Interviewer: A loop lysine on our target, ribosomal protein uS17 from Candidatus Kuenenbacteria, faces both an acidic and a basic side chain of the starting nanobody. Here are the sequences, numbered sequentially rather than by an antibody scheme.

Target: MEIIQQANKIERKKTKRIFNGTVVSDKMDKTIIAAVFRTKINLKYKKRYRVTKRYKVHDEHNQYKVGDKVKFEECRPLSKEKKWRVVNLIGLNTKTAVKN

Starting nanobody: QVQLQESGGGLEQAGDSLRLSCAASGLTSGVVIQGWFRQAPGKEREFVAYINWRRGSIYYTNSVKGRFTISRDNAKNTVYLQMNSLKPEDTAVYYCARRYLLYENGYAEPKDYWGQGTQVTVSS

How is that lysine held?

Designer: It is target K65. Binder D112 forms a salt bridge with it, while binder R99 lies alongside and pairs with target D68. Nearby, the nanobody's framework covers target I90 and L92. All structures and binding outcomes here are computed, not measured.

Interviewer: What does the mutation D112→Q do?

Designer: Predicted affinity falls. Glutamine removes the CDR3 charge that paired with target K65, and the mutant has no reliable placement. That salt bridge probably matters.

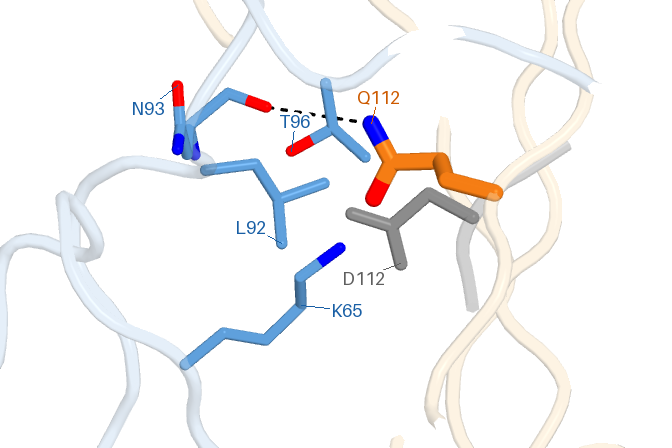
D112→Q near target K65 and L92, with the old side chain gray, the new one orange and target residues blue. Throughout, dashed lines are the polar contacts of just the one model drawn; the text counts only contacts that most of the models share.

Interviewer: And V32→S + R54→K?

Designer: Predicted affinity rises sharply, making this the running best. In CDR1, valine only rested against target Q63, whereas serine hydrogen-bonds to it through side chain and backbone. In CDR2, lysine gives up arginine's hydrogen bond to target H61 but lies against both H61 and Q63. Binder N52 also bonds to Q63, and binder E44 pairs with target K69. Polar partners seem to suit Q63's amide, though the two mutations share the credit.

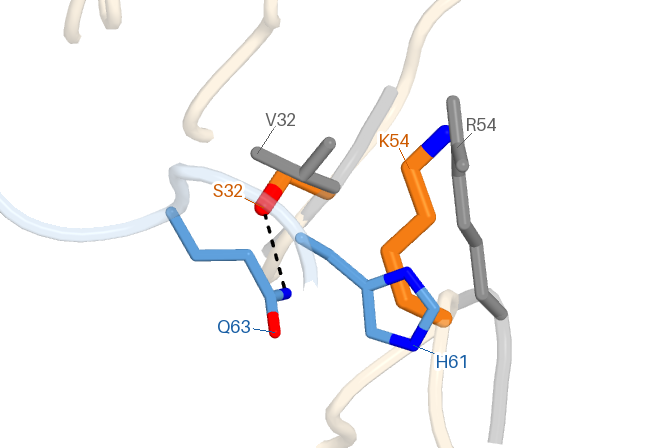
V32→S + R54→K beside target H61 and Q63.

Interviewer: What about Y50→F + R55→D + L101→V?

Designer: Predicted affinity is essentially unchanged, so the running best stays. Phenylalanine keeps CDR2 against target N88 and L89 but lacks the hydroxyl that bonded to L89's backbone. Aspartate loses a faint contact with target H61, and the shorter valine in CDR3 only grazes target N62 and Q63. These losses may be minor, or offset.

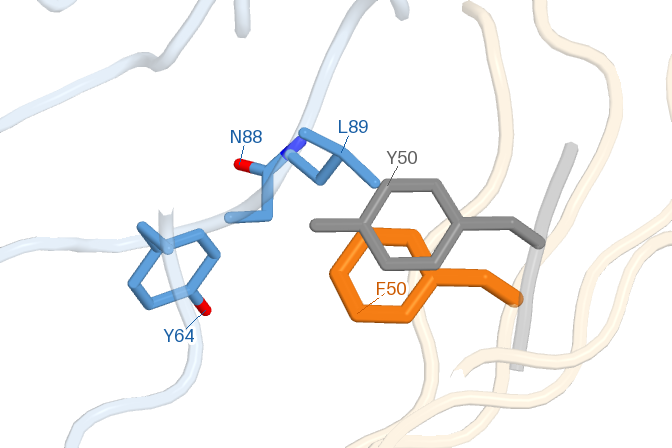
Y50→F near target Y64, N88 and L89.

Interviewer: How does R99→Y + P110→E + K111→I fare?

Designer: It is expected to hurt, and the nanobody binds in a different modelled orientation. All three CDR3 positions leave target K65. Tyrosine loses arginine's links to target D68 and the Q63 backbone and meets target K69. Glutamate pairs with K69 and reaches target T22, F37 and R50, while isoleucine brushes R50. The new contacts apparently don't repay the old.

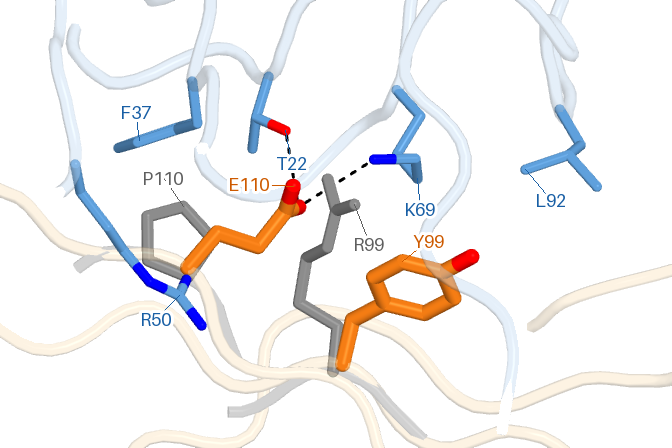
R99→Y + P110→E with target T22, F37, R50 and K69, the old binder laid onto the new pose.

Interviewer: What happens with V31→L?

Designer: It is computed to be favorable and becomes the running best. Neither side chain at this CDR1 position keeps a steady hold on the target, and binder I33 actually loses touch with target L89. The contacts don't explain the gain.

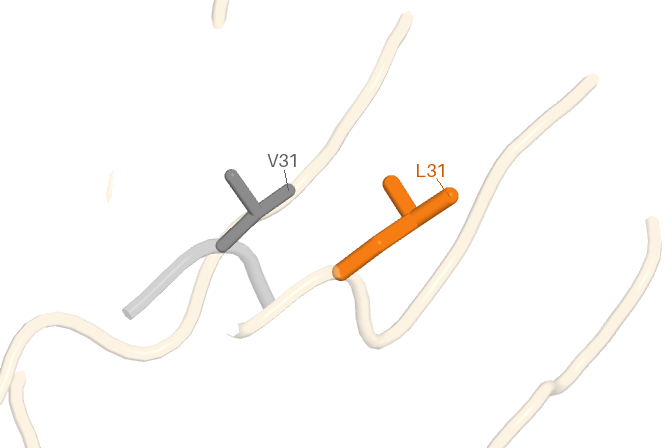
V31→L, with no target residue close enough to draw.

Interviewer: Building on that, K54→R + P110→H?

Designer: The pair is predicted to destabilize the complex severely. Arginine meets target H61 and Q63 as lysine did. Histidine keeps proline's contact with target K65, adds Q63 and bonds to the N62 backbone. However, binder R55 loses a hydrogen bond to the target V86 backbone, and binder L101 leaves Q63. This mutant alone cannot tell us which mutation is costly.

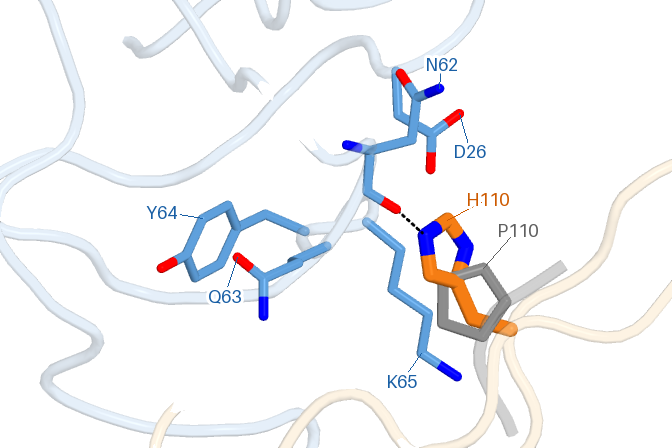
P110→H beside target N62, Q63, Y64 and K65.

Interviewer: And S32→V + K54→R?

Designer: Predicted affinity falls steeply. Restoring these starting residues costs serine's hydrogen bond to target Q63, and position 54 now touches only target H61. Binder R55 also loses its bonds to the backbone of target V86 and V87. Arginine at 54 appears in both of these large drops, which casts suspicion on it without isolating it.

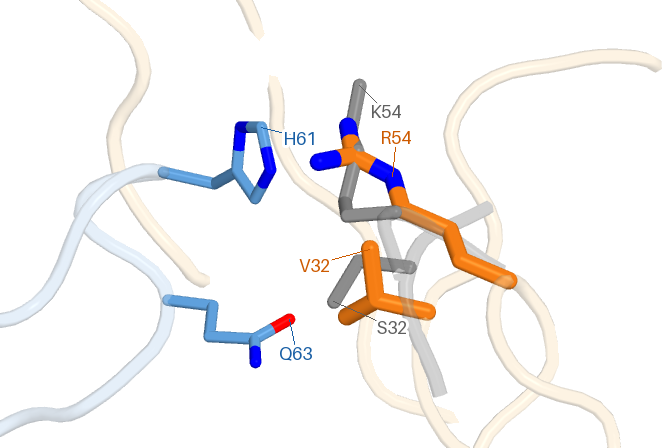
S32→V + K54→R beside target H61 and Q63.

Interviewer: What comes of Q34→E + A108→L + P110→H?

Designer: Together they are predicted to stabilize the complex, and all three carry forward. Position 34 has no steady target contact either way. In CDR3, leucine reaches target N62, which alanine did not. Histidine lies along target Q63, Y64 and K65 and hydrogen-bonds to the N62 and Y64 backbones, which proline cannot do. Fuller coverage of this loop plausibly helps, and the earlier drop with histidine now looks more attributable to K54→R.

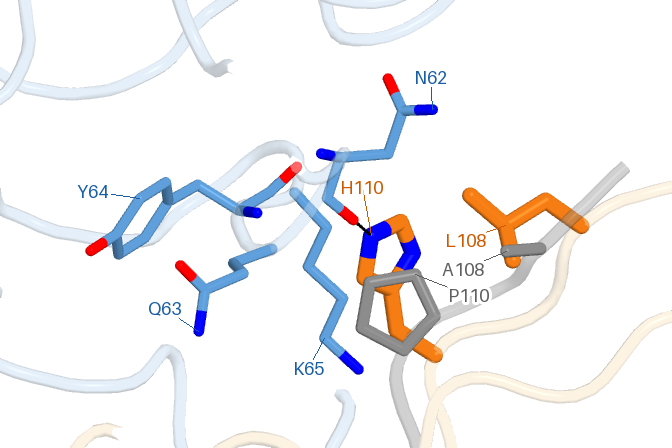
A108→L + P110→H along target N62, Q63, Y64 and K65.

Interviewer: From there, H110→Q + D112→V?

Designer: That is computed to be strongly unfavorable. Glutamine keeps only the contact with target K65, losing histidine's bonds to the loop backbone. Valine sits against target L92, giving up the K65 salt bridge and a backbone bond with target V98. Binder S32 also releases Q63. New hydrophobic contact seems a poor exchange for those polar links.

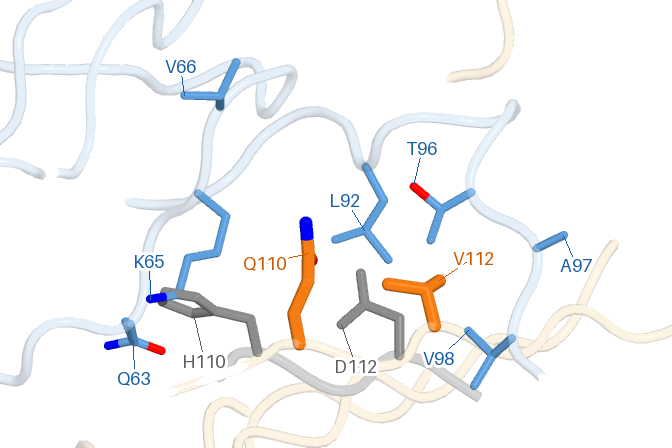
H110→Q + D112→V near target Q63, K65, L92 and V98.

Interviewer: How about R99→F + L101→Q + H110→K?

Designer: Predicted affinity drops a long way. The placement is too uncertain to assign new contacts. Chemically, phenylalanine cannot pair with target D68, glutamine replaces a hydrophobic contact with target Q63, and lysine would bring more positive charge toward target K65. Any of these could contribute.

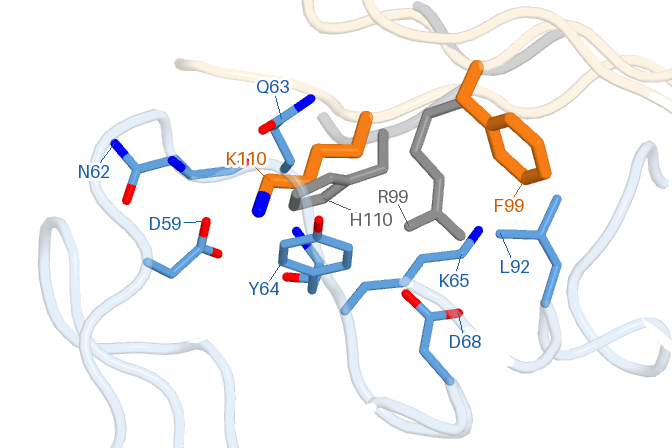
R99→F + H110→K near target Q63, K65 and D68, the mutant laid onto the earlier design's pose.

Interviewer: And R55→V + R99→H?

Designer: They are expected to hurt badly, again leaving no trustworthy arrangement. Binder R55 only skimmed target H61, V86 and V87, so I suspect position 99 more. Histidine is shorter than arginine and mostly neutral, making it an unlikely partner for target D68.

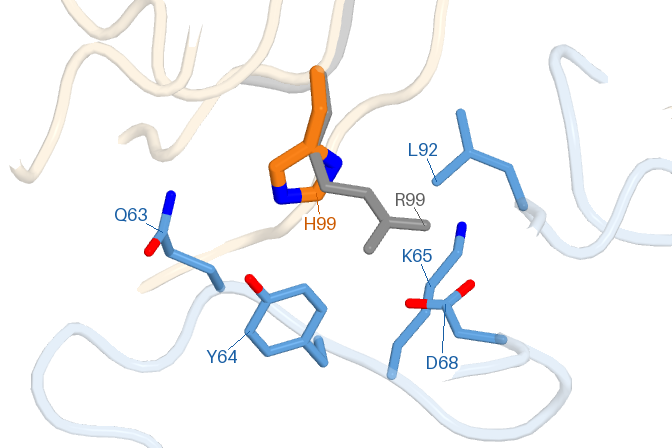
R99→H near target Q63, K65 and D68, the mutant laid onto the earlier design's pose.

Interviewer: What of Y50→P + R99→K?

Designer: The complex is predicted to be much less stable, with its geometry unresolved. Lysine keeps the charge but lacks arginine's broad head, which reached both target D68 and the Q63 backbone. Proline, though, removes the tyrosine against target L89 and may distort the binder's strand, so we can't conclude that lysine alone is harmful.

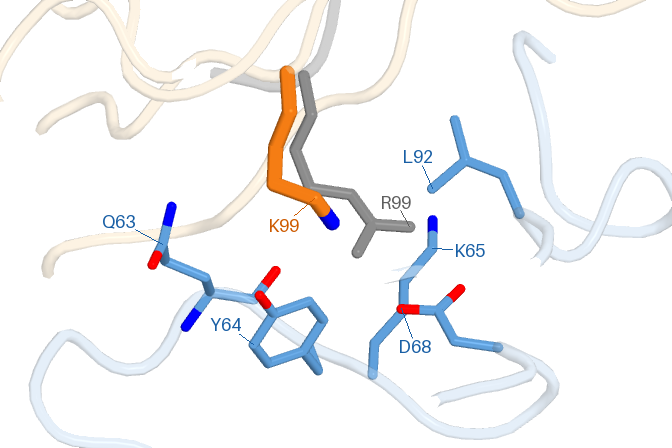
R99→K near target Q63, K65 and D68, the mutant laid onto the earlier design's pose.

Interviewer: Where does L101→S + D112→W lead?

Designer: To a large fall in predicted affinity, and no dependable model of the contacts. Serine offers less surface than the leucine that covered target Q63. Tryptophan puts a bulky neutral ring where aspartate paired with target K65, so the lost charge is again a likely cause.

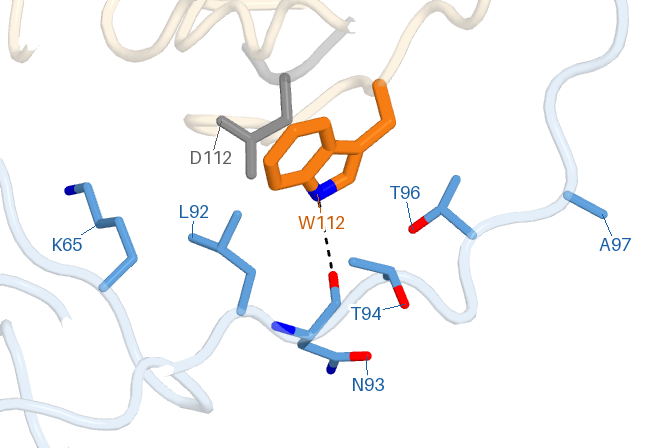
D112→W near target K65, L92 and A97.

Interviewer: What does N52→R do?

Designer: This single CDR2 mutation is computed to be highly unfavorable. Asparagine hydrogen-bonded to target Q63, whereas arginine merely lies against it and bonds to target Y64 instead. Binder K54 and L101 lose Q63, and binder I33 loses target L89. The longer side chain probably crowds its neighbors out of place.

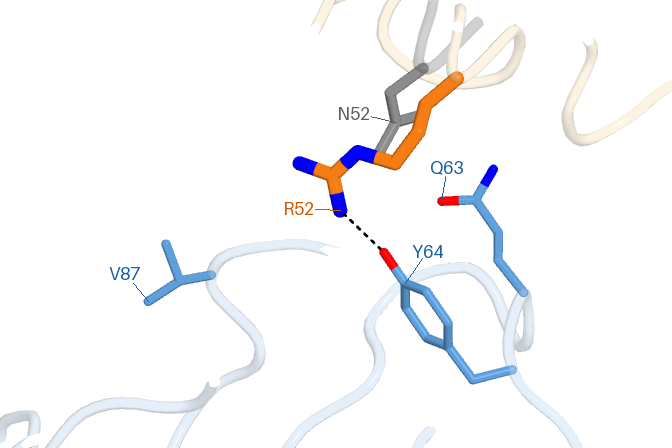
N52→R beside target Q63, Y64 and V87.

Interviewer: And I33→T + D112→S?

Designer: These are expected to hurt. Isoleucine in CDR1 sat against target L89, which the smaller, polar threonine hardly reaches. Serine loses aspartate's links to target K65 and V98, and binder F37 also leaves L89. Both the hydrophobic patch and the charge pairing appear to suffer.

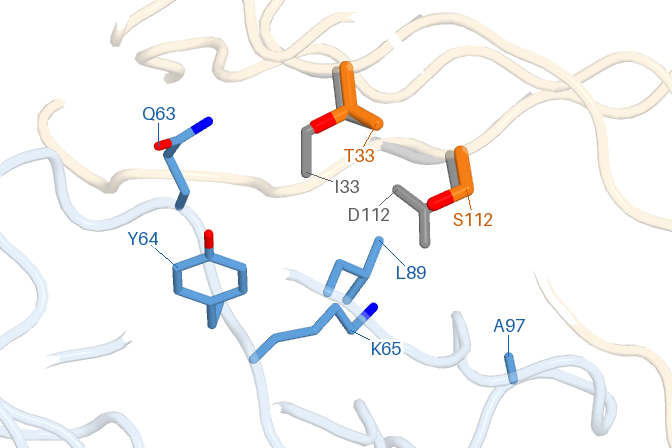
I33→T + D112→S near target Q63, K65 and L89.

Interviewer: What about S32→V?

Designer: Predicted affinity falls. Valine keeps the backbone hydrogen bond to target Q63 but has no hydroxyl for the side-chain bond, and binder L101 shifts from Q63 to N62. This isolates a preference for serine over valine. The drop is smaller than when K54→R accompanied it, consistent with a separate cost for that arginine, although the backgrounds differ.

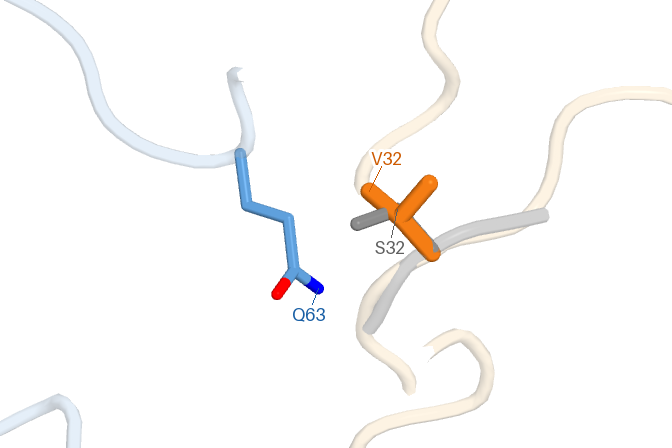
S32→V beside target Q63.

Interviewer: Which design is best overall?

Designer: The one carrying V31→L + V32→S + Q34→E + R54→K + A108→L + P110→H. Its predicted affinity is far above the start's, with moderate confidence in the modelled interface.

Final nanobody: QVQLQESGGGLEQAGDSLRLSCAASGLTSGLSIEGWFRQAPGKEREFVAYINWKRGSIYYTNSVKGRFTISRDNAKNTVYLQMNSLKPEDTAVYYCARRYLLYENGYLEHKDYWGQGTQVTVSS

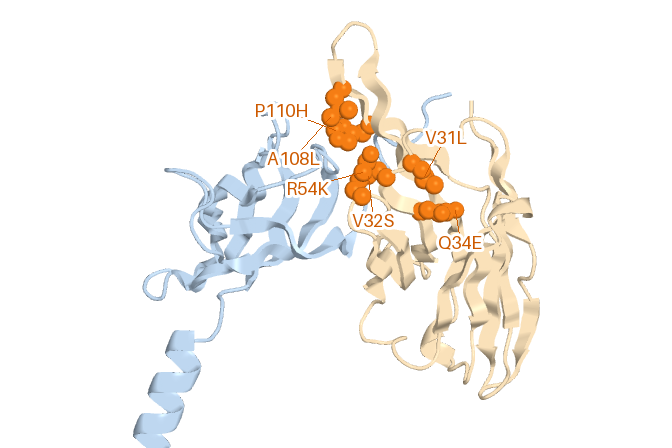
The whole final complex, target pale blue and binder pale orange, with side chains that differ from the start as orange spheres.

Interviewer: So what does this target want from a binder?

Designer: The predictions favor compact hydrogen-bonding partners for target Q63, namely binder S32 and N52, with lysine rather than arginine at 54. They favor aspartate at 112 for target K65 and arginine at 99 for target D68. Every mutant replacing either has lower predicted affinity, though only D112 is changed alone.

Binder H110 and L108 cover the target's N62 to K65 loop, with their credit shared. Binder I33, F37, F47, Y50 and W114 supply hydrophobic surface for target L89, I90 and L92, and Y50's hydroxyl appears dispensable. Leucine at 31 is favored for reasons the contacts don't reveal.

The predictions argue against neutralizing position 112, putting valine at 32 or crowding Q63 with arginine. A new contact is seldom expected to help here if it breaks the polar network around Q63, K65 and D68.